Fitting an antibody to an acidic face of a nucleoside deaminase

A surface crowded with carboxylates is an awkward thing to bind. Each acid buried at an interface gives up water and needs a charge or hydrogen bond in return. This site, on a nucleoside deaminase from Halobacteria, posed that problem across several helices, strands and loops, with a few arginines and greasy side chains mixed in.

The target sequence: MAAPNFDEFDHDAHMRETFELAREATARGDKPFGTVLVRDDTVIMSDSNRESTEDDIRRHPELHLAYRACREYDADERAAMVMYTSTEPCPMCAGGMATAGFGRVAYSVGSDEIAAFTGSEPTVRCAEILDGVSDVVGPLLNEEGRQVHQEYGW

The starting binder, an antibody Fv: VH: EVQLLESGGGVVQPGGSLRLSCAASGFTFSRRPMNWVRQAPGRGLEWVSAIYASGKKIYYADSVKGRFTISRDNSKNTLYLQMNSLRAEDTAVYYCAKNHLIRDSEIPNSNSFYWGQGTLVTVSS VL: DIVMTQSPLSLPVTPGEPASISCRSSQSLRYSKRHSALDWYLQKPGQSPQLLIYLASNRFSGVPDRFSGSGSGTDFTLKISRVEAEDVGVYYCMQGLETPRTFGQGTRLEIK

Predicted complex (target, then binder):
């Protein structure tokens, strides 16, 4: 079988889905973060931040989908997946994603930009954690992604 | 509520052409793969074609390759099927179908269909 | 192409009795560790098909609990615990694993 051709996936459409998920999260009372997991250019799982409404700091969508993917798919199947996420994964999520072994991770808004929005300290970048495991791509549709955070009003 | 409304069916002679449309509402059309499935009178179901969200990935059943062209206009929320070189065996009700988005915390998304109402195409002399 | 085979093709049932429909695929429909890409649809008279069961065993929203799906790999079953008059129609299984999507021949359920 030929290796997956991630460059042929509809990256913009999948990233825009994460923005919709992020807005659903804020409408629910959670932070504006959305994530999809894609195989064969088809969204197979999705999640949004539920940290506030579930009172669980682990309920970041990236980490939760990494957990679900490990339960549901073998390592070779996970390597054929792309995670699209509205915001660069934090170190907690990137660690879980490194264990899951996704082929590519694409984000819209970098953690440096989030640090600016929130007034927080910058953290280690997810590309450092995922080095040698996942192909990290970003920013993608950065202006659209930033709009979601501006609407939220940190 | 999701709605899929097919139109453009009718009676046509063998070798003729028809263009089917499917007007979509109640979901984000531009983000969903779309399909055509047909059912000959008194017969079972046959998948015909699929087109992915961007319109770049397209698949056809062998029985229609080279004669049918699927397309979409995401700005109008409309799916199309251009049917050329029609044959008697193409007589069927043609259904527009979208892949269901069934979001569940424990179950992966399925490739299941939500179906429109159908439009009848009759190929006869 | 994955060939889907249903049995029986005709199923007359007295109201209140159970019904069972079998579907077999020519190759495994494994979708993930715990799910098979097998759907069941009901086409009521004069209507388009409606989803009943997805990924072999999961009832779609609004489907009565008298409907249940089971099986994995290549062998699948749809059961109706107590058939009602509104259940009349043609039942189709479909594999959702790969293109082309393929259907069983259909099982016509009728009240006798």
């Amino acid at each position: 079988m030929a290796a997956p051709n991630f460059d042929e996936f509809d990256h913009d459409a999948h990233m825009r889905e994460t923005f919709e998920l992020a807005r659903e999260a804020t409408a629910r009372g959670d932070k504006p973060f959305g994530t999809v997991l894609v195989r064969d250019d088809t969204v197979i799982m999705s999640d949004s931040n539920r940290e506030s409404t579930e009172d669980d700091i682990r309920r970041h969508p990236e980490l939760h989908l990494a957990y679900r993917a490990c339960r549901e798919y073998d390592a070779d199947e996970r390597a054929a997946m792309v995670m699209y996420t509205s915001t660069e994964p934090c170190p907690m999520c990137a660690g879980g994603m490194a264990t899951a072994g996704f082929g590519r991770v694409a984000y819209s808004v970098g953690s440096d930009e989030i640090a600016a929005f929130t007034g927080s300290e910058p953290t280690v970048r997810c590309a450092e954690i995922l080095d040698g495991v996942s192909d990290v791509v970003g920013p993608l549709l950065n202006e659209e992604g930033r709009q979601v955070h501006q609407e939220y009003g940190w | 509520e999701v709605q899929l409304l097919e139109s453009g069916g009718g009676v046509v002679q063998p070798g003729g052409s028809l263009r089917l449309s499917c007007a979509a509402s109640g979901f984000t059309f531009s983000r969903r793969p779309m399909n055509w499935v047909r059912q000959a009178p008194g017969r079972g179901l046959e998948w015909v074609s699929a087109i992915y969200a961007s319109g770049k990935k397209i698949y056809y059943a062998d029985s229609v390759k080279g004669r049918f062209t699927i397309s979409r206009d995401n700005s109008k929320n409309t799916l199309y099927l251009q049917m050329n070189s029609l044959r008697a065996e193409d007589t069927a009700v043609y259904y527009c179908a979208k892949n269901h988005l069934i979001r569940d915390s424990e179950i992966p998304n399925s490739n299941s269909f939500y179906w429109g109402q159908g439009t009848l195409v009759t190929v006869s002399s | 192409d994955i060939v889907m085979t249903q049995s029986p093709l005709s199923l007359p049932v007295t109201p209140g009795e159970p019904a069972s429909i079998s579907c077999r695929s020519s190759q495994s429909l494994r979708y993930s560790k715990r799910h098979s890409a097998l759907d069941w649809y009901l086409q009521k008279p004069g209507q388009s098909p409606q989803l009943l069961i997805y990924l072999a065993s999961n009832r779609f929203s609004g489907v009565p609990d008298r409907f249940s799906g089971s099986g994995s790999g290549t062998d699948f079953t749809l059961k109706i615990s107590r058939v009602e008059a509104e259940d009349v129609g043609v039942y189709y299984c479909m594999q959702g694993l790969e293109t082309p999507r393929t259907f069983g021949q259909g099982t016509r359920l009728e009240i006798k």

Every structure and binding outcome here was computed, not measured. Residues are numbered sequentially along each chain. Binder residues are marked heavy or light, and unmarked ones belong to the target. In each round, a script made swaps in the working design, the best so far, and the variant was compared with it.

Round 1 tried heavy S54G + light Y31H, which the model estimated would boost binding. In CDR-H2, glycine preserved the serine's backbone hydrogen bond to D10. In CDR-L1, histidine kept the tyrosine's backbone bond to R39, added hydrogen bonds to R39 and Y73, and settled against I44 and Y73, while light K33 lost touch with R71. The compact, polar ring plausibly fitted better, though neither swap was tested alone. Both entered the working design.

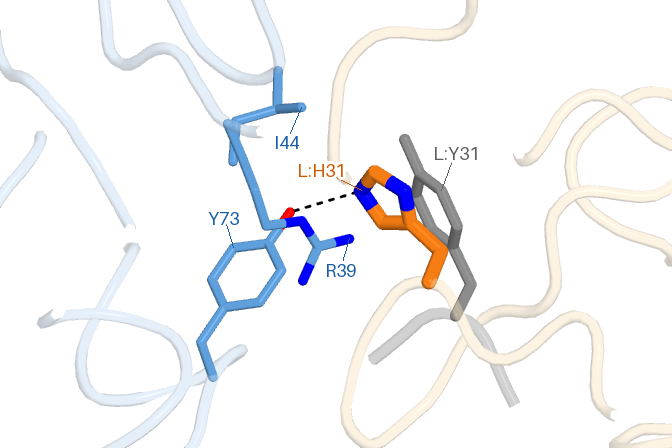
Light Y31H beside target R39, I44 and Y73, with the old side chain gray, the new one orange and target residues blue. These views use one predicted model apiece and draw its polar contacts as dashes; the discussion ignores those that don't recur across predictions.

In round 2, the light S32I variant was predicted to bind far less tightly. This CDR-L1 serine had hydrogen-bonded to E72 while nestling against E72 and Y73. Isoleucine is bulkier and has no hydroxyl, and the model could no longer place the antibody reliably. The serine stayed.

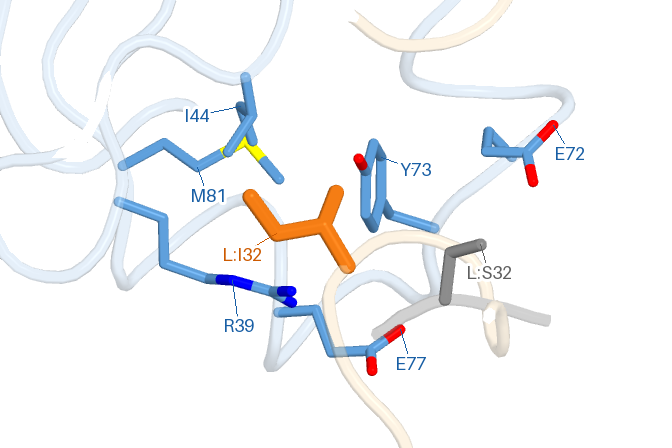
Light S32I laid onto the earlier pose, near target R39, E72, Y73 and E77.

Round 3 tested heavy R32N, and the computed verdict was neutral. The CDR-H1 arginine had formed a salt bridge with E17, whereas asparagine made no lasting contact. That bridge apparently added little at this stage, but with nothing gained, the arginine remained.

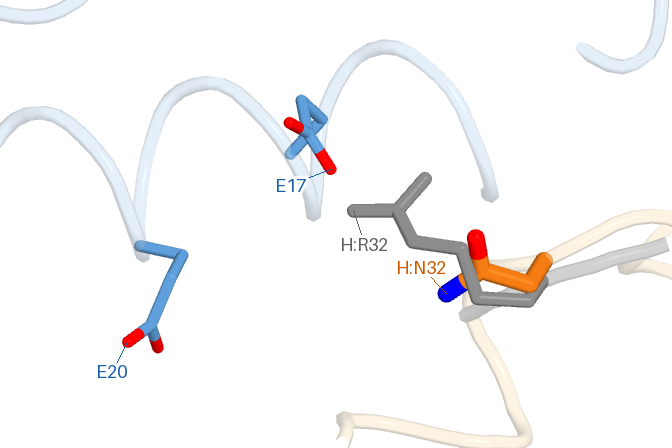
Heavy R32N with target E17 and E20.

Introduced in round 4, heavy P108G + N109D was a large predicted setback, with no dependable pose. In CDR-H3, the proline had rested on E72. The asparagine had paired backbones with I44, lain against I44 and M45, and hydrogen-bonded to S46. Glycine may have loosened the loop, or aspartate may have been unwelcome on an acidic surface. Neither was kept.

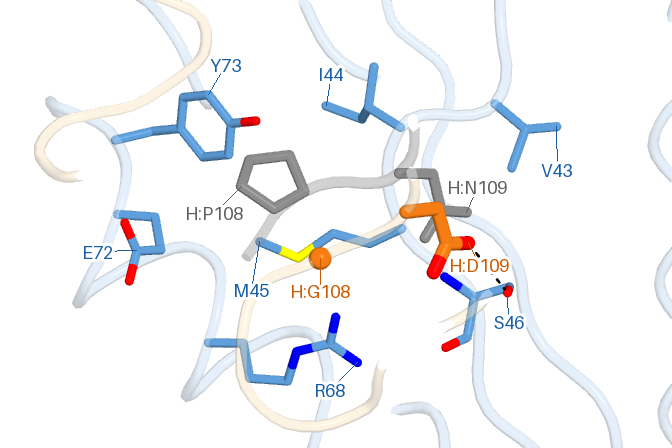
Heavy P108G + N109D with target I44, M45, S46 and E72.

With heavy Y52K + light R34Y installed in round 5, the antibody was expected to be a better binder. The CDR-H2 tyrosine had only grazed D41, and lysine likewise brushed D41 and T42. In CDR-L1, the arginine had bridged to E72 but sat close to the positive R71, while tyrosine simply leaned on E72. Light K33 lost its hydrogen bond to the C70 backbone. Relief of repulsion, or a new positive charge near D41, could explain the gain. Both swaps were carried forward.

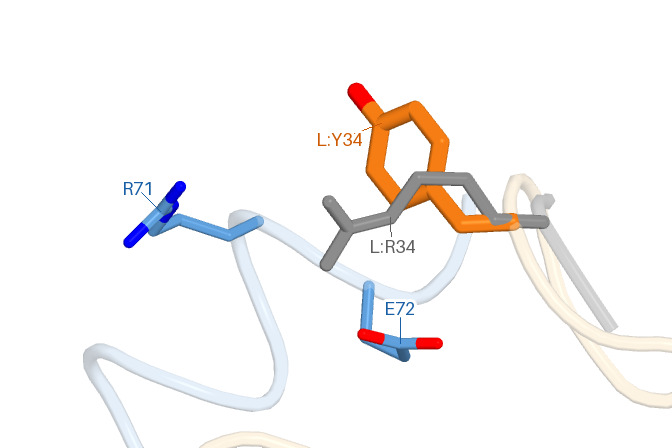
Light R34Y with target R71 and E72.

The predicted effect of round 6, heavy P108R + N109V, was a sharp drop in engagement. No credible arrangement replaced the proline's contact with E72 or the asparagine's hold on I44, M45 and S46. Valine cannot make a side-chain hydrogen bond, and arginine lacks proline's rigidity, so the loop's shape and polar fit may have mattered more than added charge. The pair was discarded.

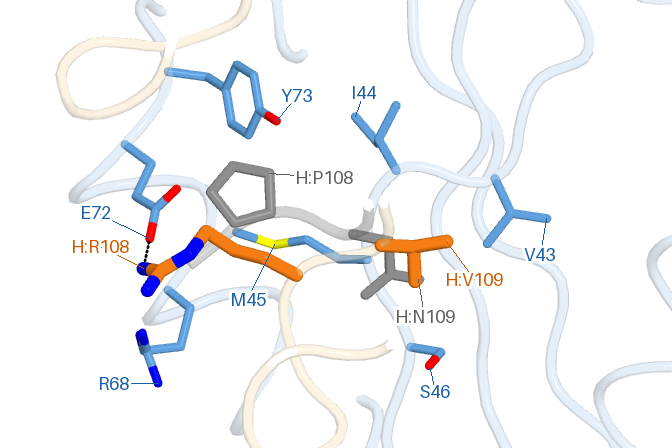
Heavy P108R + N109V with target I44, M45, S46 and E72.

Round 7 made light S32T, which the model estimated would greatly diminish binding. Threonine still offers a hydroxyl for E72, yet the pose became uncertain. Together with the isoleucine result, this suggested that the spot against E72 and Y73 had no room for even an extra methyl. Serine was retained.

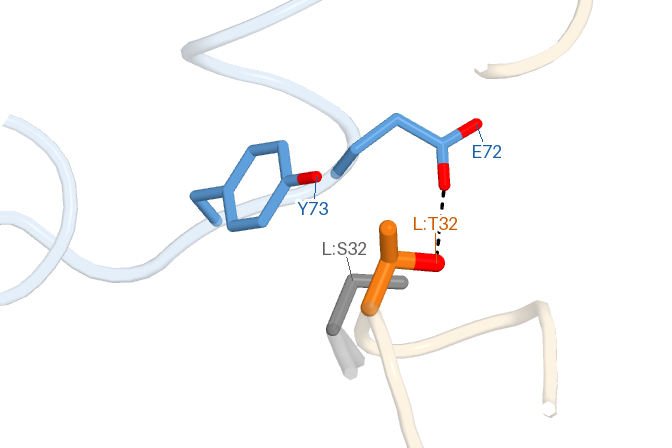
Light S32T with target E72 and Y73.

In round 8, heavy K57F + light K33V was predicted to bind much more weakly, and the complex had no trustworthy placement. Heavy K57, in CDR-H2, had bridged to D41 and lain along E8, hydrogen-bonding to its backbone. Light K33, in CDR-L1, had paired backbones with E72 and stretched over E72, Y73 and D74. Putting hydrocarbon in place of lysines beside acids was probably costly, though the blame could not be divided. Both lysines stayed.

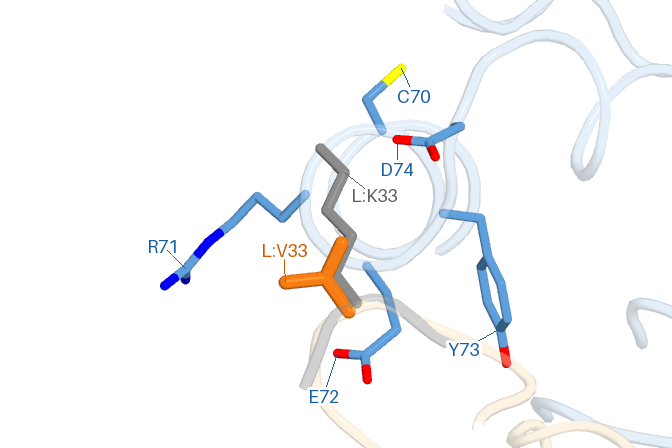
Light K33V laid onto the earlier pose, near target E72, Y73 and D74.

Round 9 brought heavy K57A + light Y34D, and the computed verdict was a large loss. Alanine could not reproduce the lysine's bonds to E8 and D41, and aspartate put a negative charge where tyrosine had touched E72. Either could explain why the model found no convincing pose. The working design was unchanged.

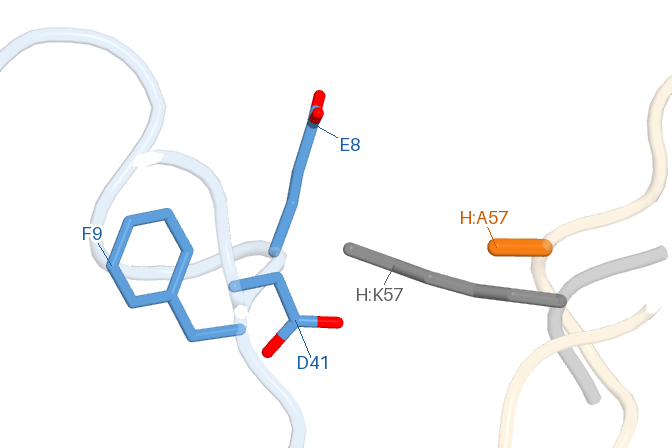
Heavy K57A with target E8, F9 and D41.

In round 10, heavy L101A + P108K was a major predicted setback that left the binding mode unresolved. The CDR-H3 leucine had only skimmed E17 and V43, while the proline had sat against E72. Another poor result without that proline hinted at a role in shaping the loop, although the leucine could have contributed too. Both swaps were dropped.

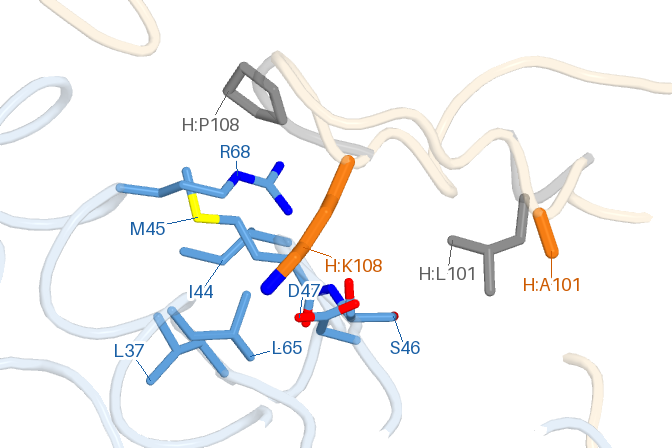
Heavy L101A + P108K laid onto the earlier pose, near target I44, M45, S46 and R68.

With heavy R103M + light H31K in round 11, the antibody was expected to be a far poorer binder, and its position was uncertain. The CDR-H3 arginine had bridged to E17 and E24 and touched L21, and methionine offers length without the charge. Lysine, for its part, would lack the histidine's ring against I44 and Y73 and bring positive charge near R39. Neither was adopted.

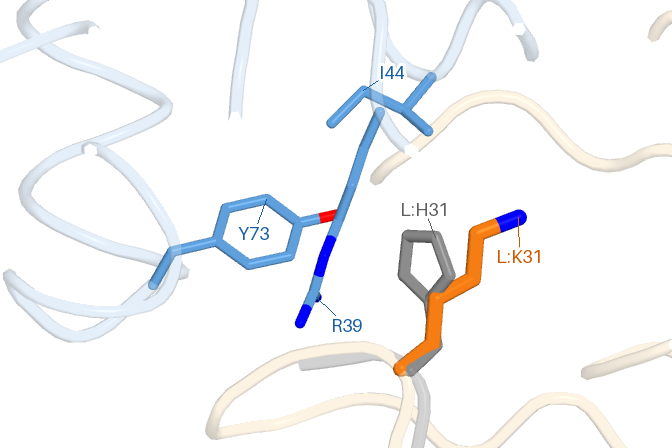
Light H31K with target R39, I44 and Y73.

The predicted effect of round 12, heavy T28I + light S32G, was much weaker engagement, although a pose survived. The CDR-H1 threonine's faint contact with E20 vanished. Glycine lost the serine's hydrogen bond to E72 and only brushed E72, Y73 and E77. Light R30 lost its bridges to D74 and E77, and heavy K57 its bond to E8. New hydrogen bonds to T42, H64 and the E72 region did not compensate. The serine may have been steadying CDR-L1, so smallness alone seemed insufficient. The variant was set aside.

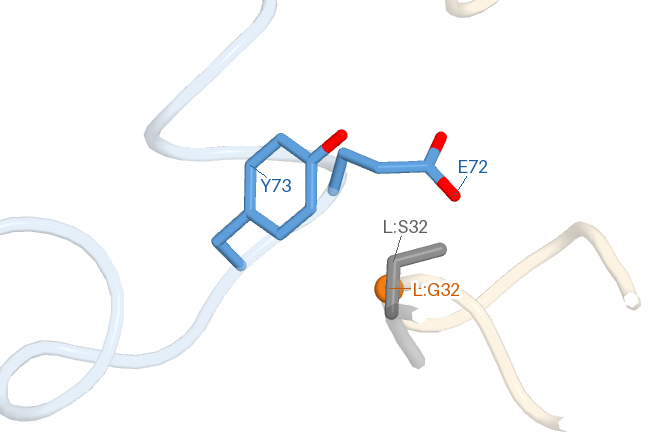
Light S32G with target E72 and Y73.

Round 13 tried heavy R31V, which the model estimated would strengthen binding. This CDR-H1 arginine had bridged to E20 while lying against the like-charged R16. Valine kept the R16 contact without the charge, and E20 found other partners: a hydrogen bond from heavy T28 and salt bridges from heavy R32 and R103. The swap probably eased repulsion and freed the acid for better-placed neighbors. It joined the working design.

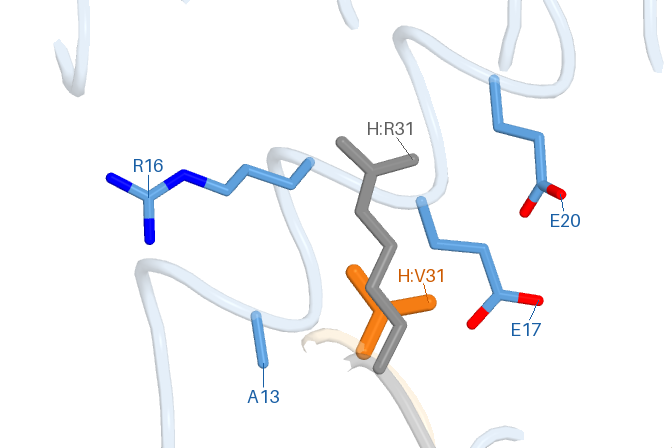
Heavy R31V with target A13, R16, E17 and E20.

In round 14, heavy N99E + H100F was predicted to bind about as tightly as the working design. These CDR-H3 positions made no steady target contact before or after, which probably explained the tolerance, even though heavy R32 lost its bridge to E20. The swaps were not kept.

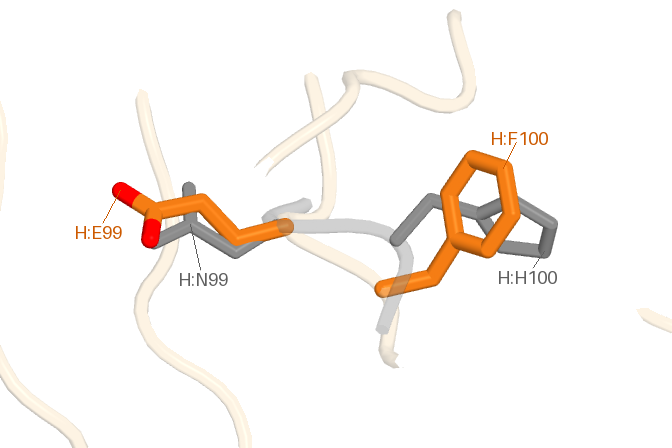
Heavy N99E + H100F, with no target residue close enough to draw.

Round 15 tested heavy R103M + P108Q, and the computed verdict was a steep loss, without a reliable pose. The arginine had by then been bridging E17, E20 and E24, which methionine cannot do. Glutamine also displaced the proline resting on E72, so the two effects could not be separated. Both original residues stayed.

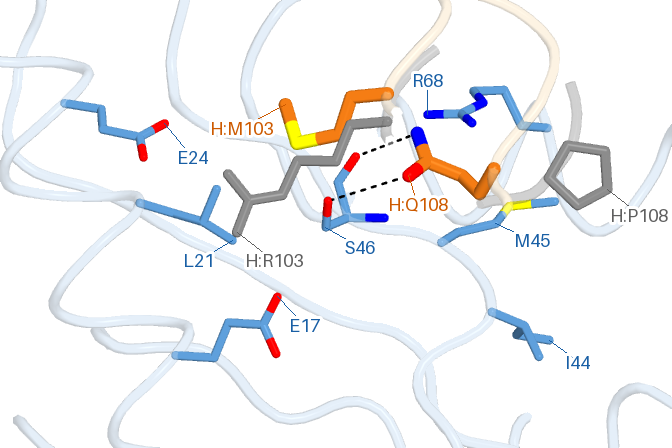
Heavy R103M + P108Q with target E17, L21, E24, I44 and R68.

In round 16, heavy R32A + light R30L was a predicted setback. Heavy R32 had bridged to E17 and E20, and light R30, in CDR-L1, to D74 and E77. Neither replacement held on to the target. Light Y34 also slipped off E72, while heavy S105 gained a backbone bond to H64. Round 3 would point to light R30 as the costlier loss, but heavy R32 had since acquired E20, leaving the question open. The pair was rejected.

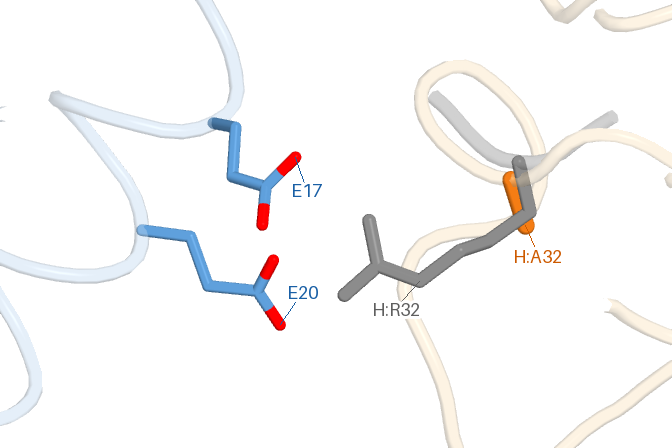
Heavy R32A with target E17 and E20.

With heavy D104G + light S32K in round 17, the antibody was expected to be a much inferior binder, and the model could not settle its position. The CDR-H3 aspartate had bonded to R68 through its backbone, which glycine could still do, though more flexibly. Lysine replaced the serine tucked against E72 and Y73, where crowding may have outweighed a favorable charge. Neither swap was kept.

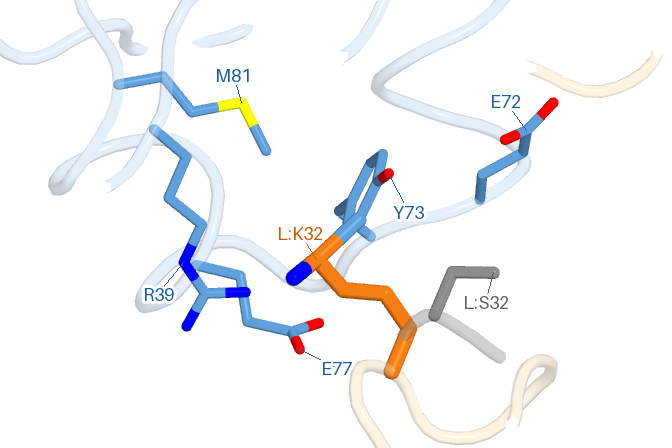
Light S32K with target R39, E72, Y73 and E77.

The best design overall came from round 13 and was predicted to bind far better than the start, with a confidently modelled interface. It carried heavy R31V + Y52K + S54G and light Y31H + R34Y.

Its sequence: VH: EVQLLESGGGVVQPGGSLRLSCAASGFTFSVRPMNWVRQAPGRGLEWVSAIKAGGKKIYYADSVKGRFTISRDNSKNTLYLQMNSLRAEDTAVYYCAKNHLIRDSEIPNSNSFYWGQGTLVTVSS VL: DIVMTQSPLSLPVTPGEPASISCRSSQSLRHSKYHSALDWYLQKPGQSPQLLIYLASNRFSGVPDRFSGSGSGTDFTLKISRVEAEDVGVYYCMQGLETPRTFGQGTRLEIK

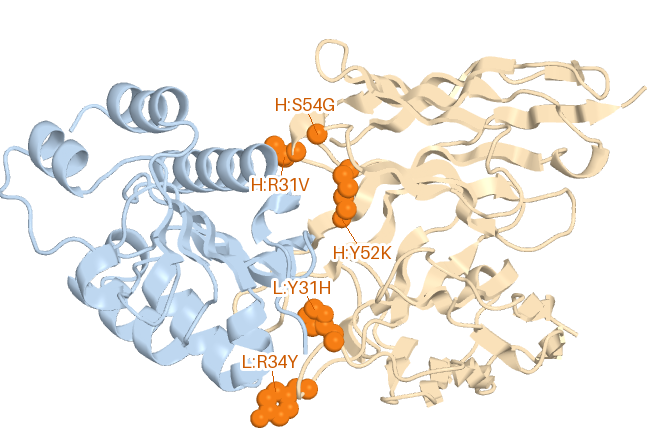
The final complex, with the target pale blue, the binder pale orange and side chains that differ from the start as orange spheres.

The predictions favored positive charge where it could reach this target's acids: heavy R103 at E17, E20 and E24, heavy K57 at D41, and light R30 and K33 around D74 and E77. Heavy R32 contributed a more dispensable bridge, at least early on. Beside the target's own arginines, uncharged side chains were preferred, with valine at heavy 31 against R16 and, on less direct evidence, tyrosine at light 34 near R71.

The modelled interface also depended on close fit. It favored a small, unbranched, polar serine at light 32 and a histidine ring at light 31, gathered around Y73. In CDR-H3, it favored a loop presenting its backbone to R68, with proline at heavy 108 against E72 and asparagine at heavy 109 along the I44 to S46 strand, though those two were only changed alongside other swaps. The predictions argued against enlarging or removing the light 32 side chain, reworking that stretch of CDR-H3, adding acids next to the target's acids, or trading well-paired charges for hydrocarbon.